The target is a DUF4258 domain-containing protein from Rhodospirillales.

Target sequence: MYEDEAETIRTMMRARARIIYSKHADRERMPEREITDRDVRTVLETCLEITQIRENDQGPVWSVEGHDLDGRRLRICVAVKARRNIVIVVTTIELK

Starting nanobody, numbered sequentially along the chain: EVQLVESGGGLVQAGGSLRLSCVASGISIDGDLLAWYRQPPGNERDWVATIFDEDTDYADSVKGRFTVSRDNAKNTLYLQMNSLEPEDTATYYCWDLDSMIWGQGTLVTVSS

Structure prediction before any mutation:
């Protein structure tokens, strides 16, 4: 259970966090699934839960889950720079 | 060691005002994304206000009555609470989102 991390995401979005998309998310995953910036923002703003935090070479990556405006279930994998109020979208995944 | 200490709570009549303080040590709050939360008795913790640089945001229930600010020289976050209502009764917490450190809280009781 990552409730503090989920609330961090929600609070950053309330404070109008800057969202930066990795080239992988922007050029590959989002077009493949027709996932828009608005869909990503919806999932992050509600942040129903964080299901996983994985460490990689560049730091922790948080798996944020929720539903987009069309009801699709999405996983948005993000790196969080809370001090600078920046959320970096590493990849997006359509679930089921 | 990082600590956040809230103070300034107390008993106040409806319509009154209080100013809460959150003093940080072990970190600088300059430029940090900081927030106030409150936990009403028997309820979950609710977001109240956020400050990032000069940008502030408020929960609808407190807009126009509460003002968040910071004094970087004193490493202190403030919450000015005006026109208090009994529904504002809660333990108030400050939160530094980068470190994910909570304070211990300060109790505000608003009587009718």
């Amino acid at each position: 259970m990552y409730e503090d991390e989920a609330e961090t995401i929600r609070t950053m979005m309330r404070a109008r966090a800057r969202i930066i998309y990795s080239k992988h998310a922007d050029r590959e995953r989002m077009p493949e699934r027709e996932i828009t910036d608005r869909d990503v923002r919806t999932v992050l703003e509600t942040c129903l839960e964080i299901t996983q935090i994985r460490e990689n070479d560049q730091g922790p990556v948080w798996s944020v889950e929720g539903h987009d405006l069309d009801g699709r279930r999405l996983r948005i994998c993000v790196a969080v720079k809370a001090r600078r109020n920046i959320v970096i979208v590493v990849t997006t995944i359509e679930l089921k | 060691e990082v600590q956040l200490v809230e103070s300034g709570g107390g008993l106040v009549q409806a319509g009154g005002s209080l100013r809460l303080s959150c003093v940080a040590s072990g970190i600088s709050i300059d430029g940090d994304l900081l927030a106030w939360y409150r936990q009403p008795p028997g309820n979950e913790r609710d977001w109240v206000a956020t400050i990032f640089d000069e940008d502030t945001d408020y929960a609808d229930s407190v807009k126009g009555r509460f003002t968040v600010s910071r004094d970087n020289a004193k490493n202190t976050l403030y919450l000015q609470m005006n026109s208090l209502e009994p529904e504002d009764t809660a333990t108030y917490y400050c939160w530094d989102l980068d470190s994910m450190i909570w304070g211990q809280g300060t109790l505000v009781t608003v009587s009718s």

All structures and binding effects here were computed rather than measured, so they may be mistaken.

## Step 1: F52M

Phe52, in the binder's CDR2, packed against target Arg84 and Asn85. In terms of predicted binding, F52M was a large step backward from the baseline (the best design so far, here the starting one). The variant could not be placed reliably on the target. A flat, rigid ring probably supports those residues better than a flexible methionine can.

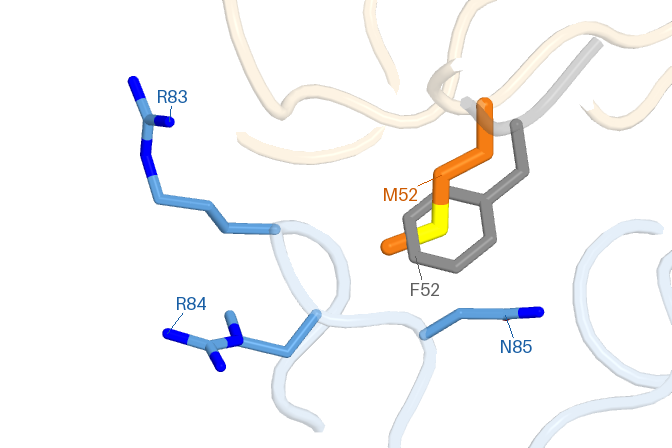
F52M near target Arg83, Arg84 and Asn85, with the old side chain in gray, the new one in orange and the target's residues in blue. These views use one predicted model apiece and draw its polar contacts as dashes; a bond that most other predictions lack is treated as absent in the text.

## Step 2: D98Y

The binder's Asp98, in CDR3, lay against target Arg83 and hydrogen-bonded to its backbone. Compared with the baseline, D98Y lowered predicted affinity. No dependable binding mode emerged. Tyrosine is bulky and uncharged, which may suit this spot beside an arginine less well than a short acid.

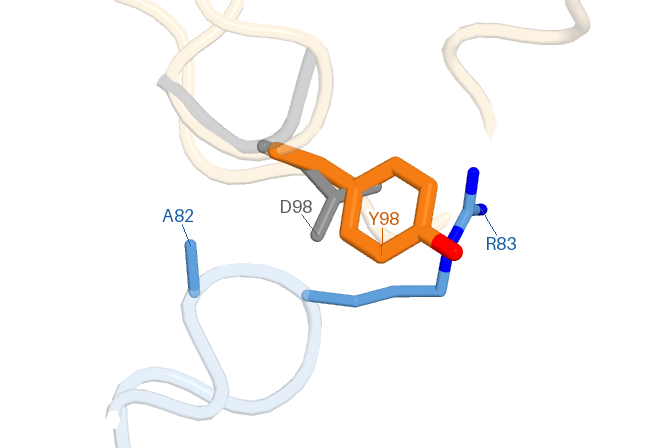
D98Y with target Ala82 and Arg83.

## Step 3: L33E

Leu33, in the binder's CDR1, rested on target Met12. For L33E, the prediction was much weaker binding than the baseline, and the model settled on no convincing complex. Leucine against methionine is a hydrophobic contact, and burying a carboxylate there would likely be costly.

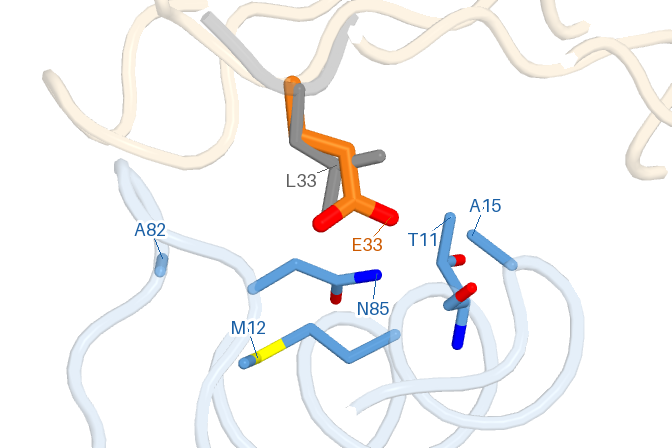
L33E laid onto the earlier design's pose, with target Thr11, Met12, Ala15, Ala82 and Asn85.

## Step 4: D98E

This edit lengthened the binder's Asp98, the hydrogen-bond partner of the target's Arg83 backbone, by one methylene. D98E was expected to weaken the complex. Its placement on the target was uncertain. Since the charge was preserved, the reach of the side chain probably matters here.

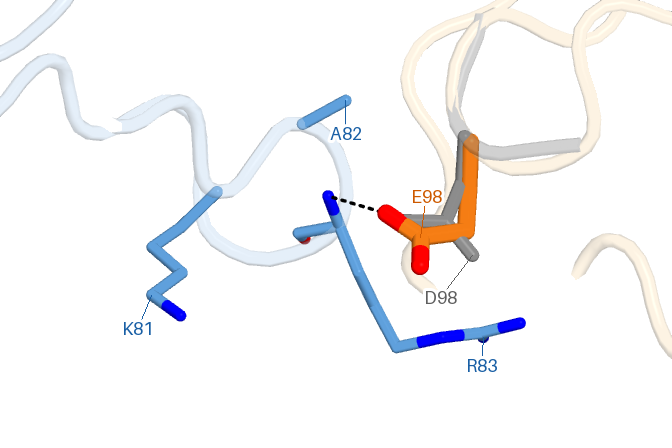
D98E with target Lys81, Ala82 and Arg83.

## Step 5: L97I

The binder's Leu97, in CDR3, packed on Thr8 and Thr11 of a target helix. The L97I variant was predicted to bind far less tightly than the baseline, and it gave no trustworthy pose. Isoleucine is just as hydrophobic but branches closer to the backbone, so shape was the likely problem.

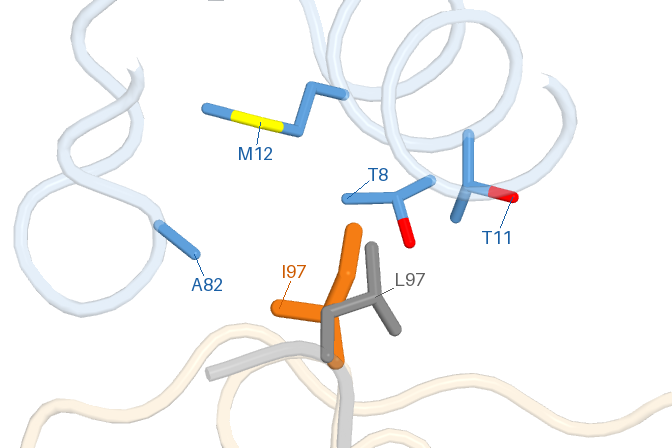
L97I with target Thr8, Thr11, Met12 and Ala82.

## Step 6: L33R

Here arginine replaced the binder leucine that sat on target Met12. According to the model, L33R likely diminished binding a great deal. It too lacked a reliable docked arrangement. With both charges faring badly, this position appears to need a nonpolar side chain.

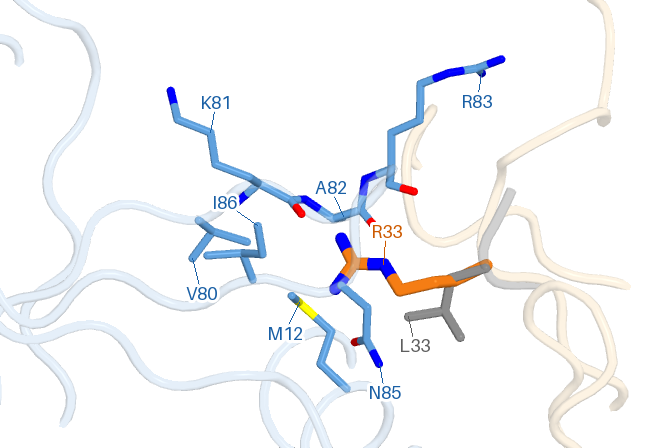
L33R laid onto the earlier design's pose, with target Met12 and neighbors including Ala82, Arg83 and Asn85.

## Step 7: D55G

Asp55, in the binder's CDR2, only grazed target Arg16. For predicted binding, D55G was a major setback from the baseline, leaving no credible pose. So faint a contact does not explain the loss. Glycine may have loosened the loop, or the negative charge may have helped at a distance.

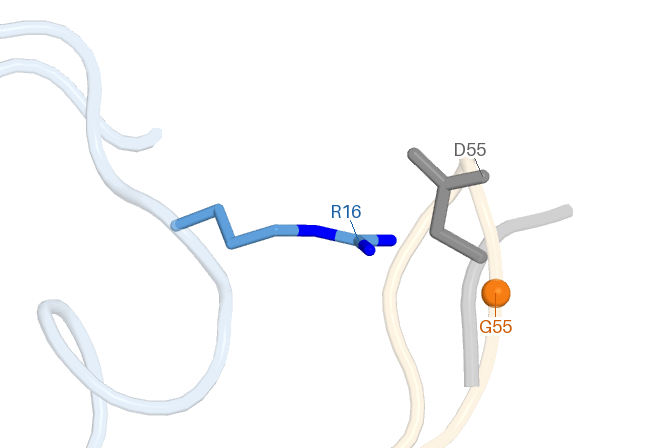
D55G with target Arg16.

## Step 8: D32S

The binder's Asp32, in CDR1, packed on target Arg83 and formed a salt bridge with it. Against the baseline, D32S raised predicted affinity and was carried forward. Ser32 hydrogen-bonded to the same arginine. A neutral polar group may be enough here, perhaps because it costs less to strip of water and the binder's Asp98 already supplied an acid nearby.

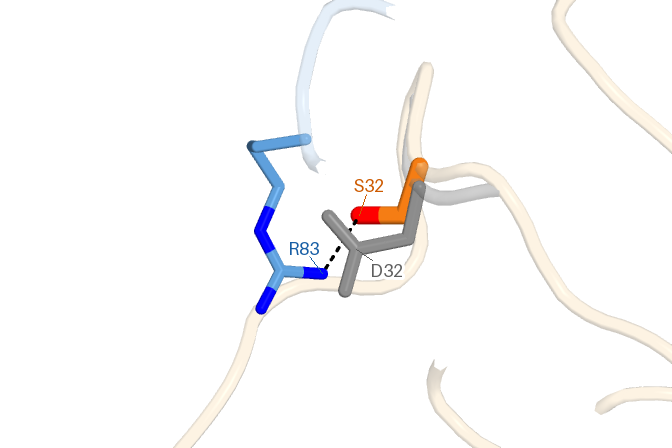
D32S with target Arg83.

## Step 9: L97Y

On the new Ser32 baseline, tyrosine replaced the binder's Leu97, which contacted target Thr8 and Thr11. The computed verdict on L97Y was greatly weakened binding. The variant found no well-defined position on the target. The larger ring may not have fitted among the neighbors it had in this design.

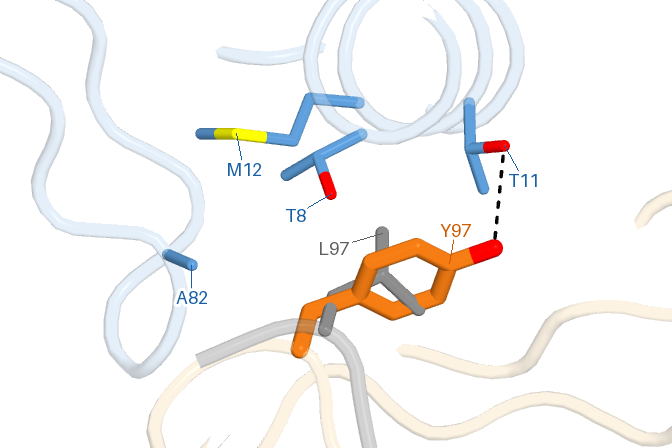
L97Y with target Thr8, Thr11, Met12 and Ala82.

## Step 10: S99T

Ser99, in the binder's CDR3, just brushed target Arg83. S99T was expected to leave the complex about as stable as the baseline, and it was not kept. Thr99 remained equally peripheral. Elsewhere, the binder's Ser28 backbone and Trp102 gained hydrogen bonds to target Arg83 and Asp4, respectively, and its Met100 reached target Trp62, all without a net predicted benefit.

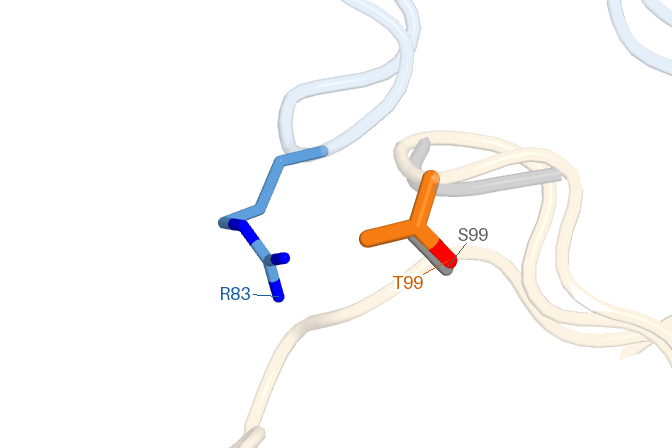
S99T with target Arg83.

## Step 11: W95Y

The binder's Trp95, in CDR3, covered target Asp4, Glu7 and Thr8. The W95Y variant was predicted to bind less strongly than the baseline. Tyr95 hydrogen-bonded to target Thr8 and the backbone of Asp4, and binder Leu97 picked up target Met12. Those gains apparently did not repay the lost packing, and tyrosine brought no charge to complement this acidic patch.

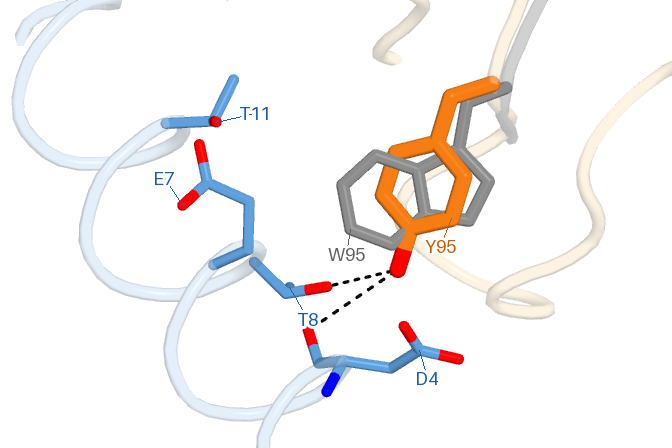
W95Y with target Asp4, Glu7, Thr8 and Thr11.

## Step 12: D57N

Asp57, in the binder's CDR2, formed a salt bridge with target Arg16. By the model's account, D57N likely enhanced binding, and it joined the baseline. Asn57 held Arg16 through a hydrogen bond, while binder Thr50 now packed on target Ala15. Removing a charge from this acid-rich loop may have let it settle closer to the target.

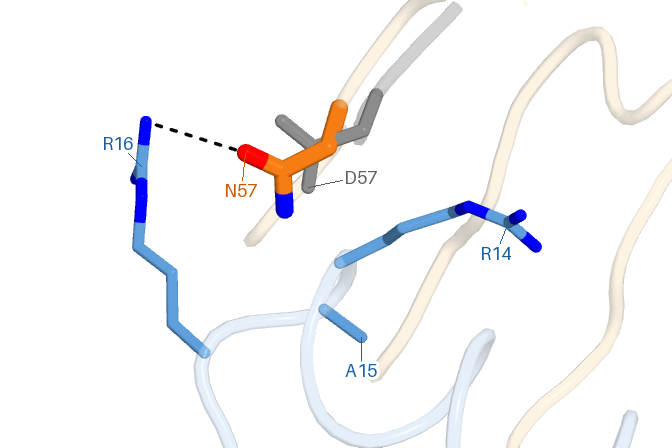
D57N with target Arg14, Ala15 and Arg16.

## Step 13: L97Y

The binder's Leu97, still on target Thr8 and Thr11, was changed to tyrosine again, now with Asn57 present. In predicted binding, L97Y fell far behind the baseline. Once more there was no secure pose, so the CDR2 change had evidently not helped accommodate the ring.

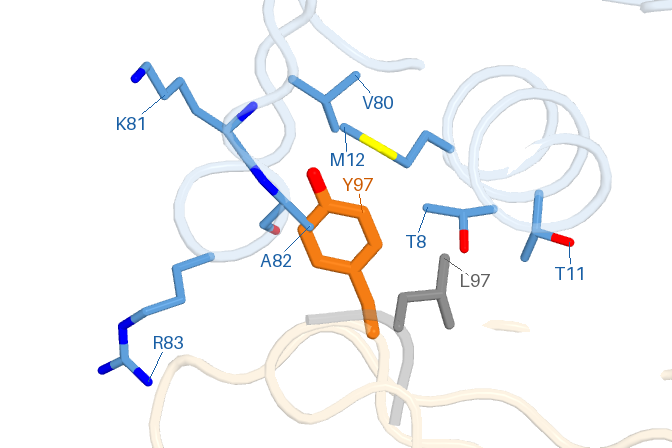
L97Y laid onto the earlier design's pose, with target Thr8, Thr11, Met12 and Val80 through Arg83.

## Step 14: D55E, W95R and L97Y

Three binder residues changed together. Asp55 had no consistent target contact, Trp95 lay on target Glu7 and Thr8, and Leu97 on target Thr8 and Thr11. Relative to the baseline, the combination raised predicted affinity, and all three edits were kept.

Glu55 packed on target Arg16 and formed a salt bridge with it, while Arg95 paired with target Asp4. Tyr97 covered target Thr8, Thr11 and Ala82 and made a backbone-to-backbone hydrogen bond with Arg83. The backbones of binder Asp30 and Leu33 also bonded to that arginine, whereas binder Met100 let go of target Asp4 and Glu5.

No single edit can take the credit. L97Y had fared badly alone, so its effect seems to depend on context. Possibly, exchanging the rigid tryptophan for a flexible arginine made room for the ring.

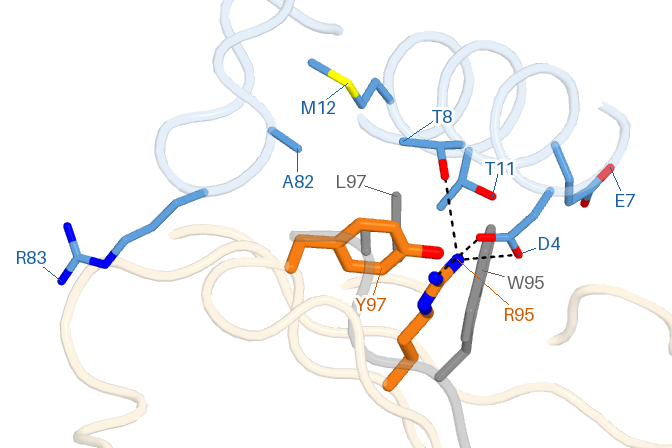
L97Y and W95R with target Asp4, Glu7, Thr8, Thr11, Met12, Ala82 and Arg83.

## Step 15: D98E

By now the binder's Asp98 both packed on target Arg83 and formed a salt bridge with it. D98E was predicted to bind much more weakly than the baseline. Glu98 kept the packing but lost the bridge. Binder Tyr97 gained a hydrogen bond to target Thr11, but binder Thr50, Asn57 and Arg95 lost their contacts with target Ala15, Arg14 and Asp4, respectively. The extra length may have nudged the whole binder out of register.

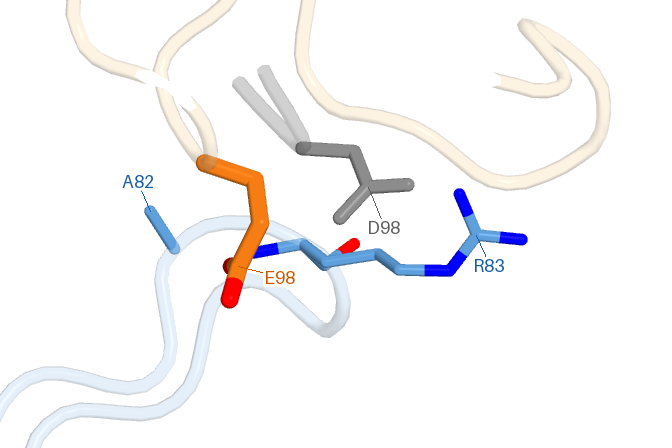
D98E with target Ala82 and Arg83.

## Step 16: S32N

In the current baseline, the binder's Ser32 was only marginally in contact with target Arg83. S32N was expected to strengthen the complex and was adopted. Asn32 both hydrogen-bonded to the arginine and packed against it. The amide probably restored the reach of the original aspartate without its charge.

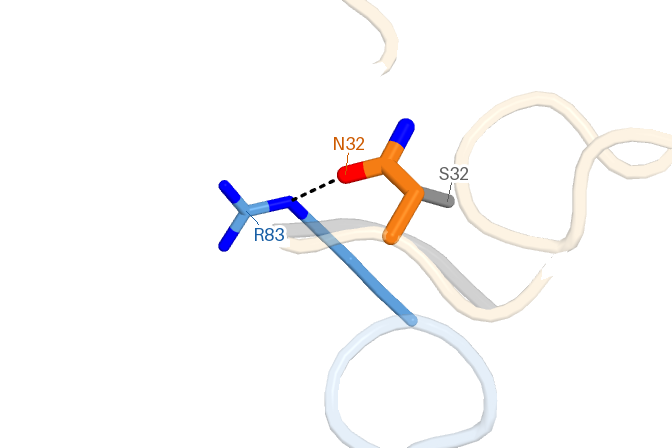
S32N with target Arg83.

## Step 17: D30N

Asp30, in the binder's CDR1, hydrogen-bonded to target Arg83 through its own backbone. The D30N variant was predicted to bind about as well as the baseline, so Asp30 stayed. Asn30 made the same bond, as one would expect of a contact that does not use the side chain.

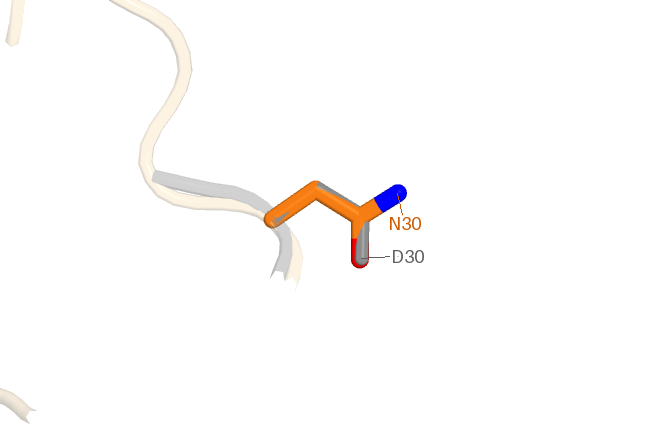
D30N, with no target residue close enough to be drawn.

## The final design and the target's preferences

The best design came from step 16 and differed from the start by D32N, D55E, D57N, W95R and L97Y. It was predicted to bind far better than the starting nanobody, with a confidently modelled interface.

Final sequence: EVQLVESGGGLVQAGGSLRLSCVASGISIDGNLLAWYRQPPGNERDWVATIFDEETNYADSVKGRFTVSRDNAKNTLYLQMNSLEPEDTATYYCRDYDSMIWGQGTLVTVSS

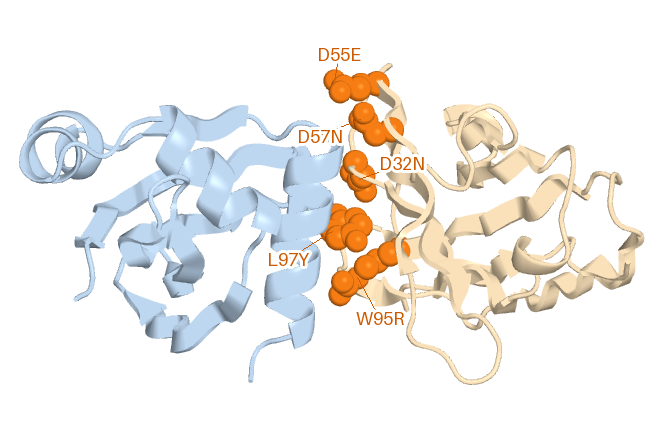
The whole final complex, with the target in pale blue, the binder in pale orange and the side chains that differ from the start as orange spheres.

The predictions favor surrounding target Arg83 with a short acid at binder position 98, a neutral amide at 32, and backbone hydrogen bonds from 30, 33 and 97. They also favor leucine at binder position 33 against target Met12, and phenylalanine at 52 against target Arg84 and Asn85.

Around target Arg14 and Arg16, the preferred binder arrangement was an acid at 55 and neutral Asn57, which ended up packing on Arg14 and bonding to its backbone. Along the target's Asp4 to Thr11 stretch it was Arg95 with Tyr97, supported only as a set with Glu55. The binder's framework also contributed, with Tyr37 on target Glu7 and Thr11 and Trp47 on target Arg14, though neither was varied.

In the binder, the predictions argue against a charge at 33, methionine at 52, glycine at 55, tyrosine at 95, a longer or bulkier residue at 98, and isoleucine or an unaccompanied tyrosine at 97.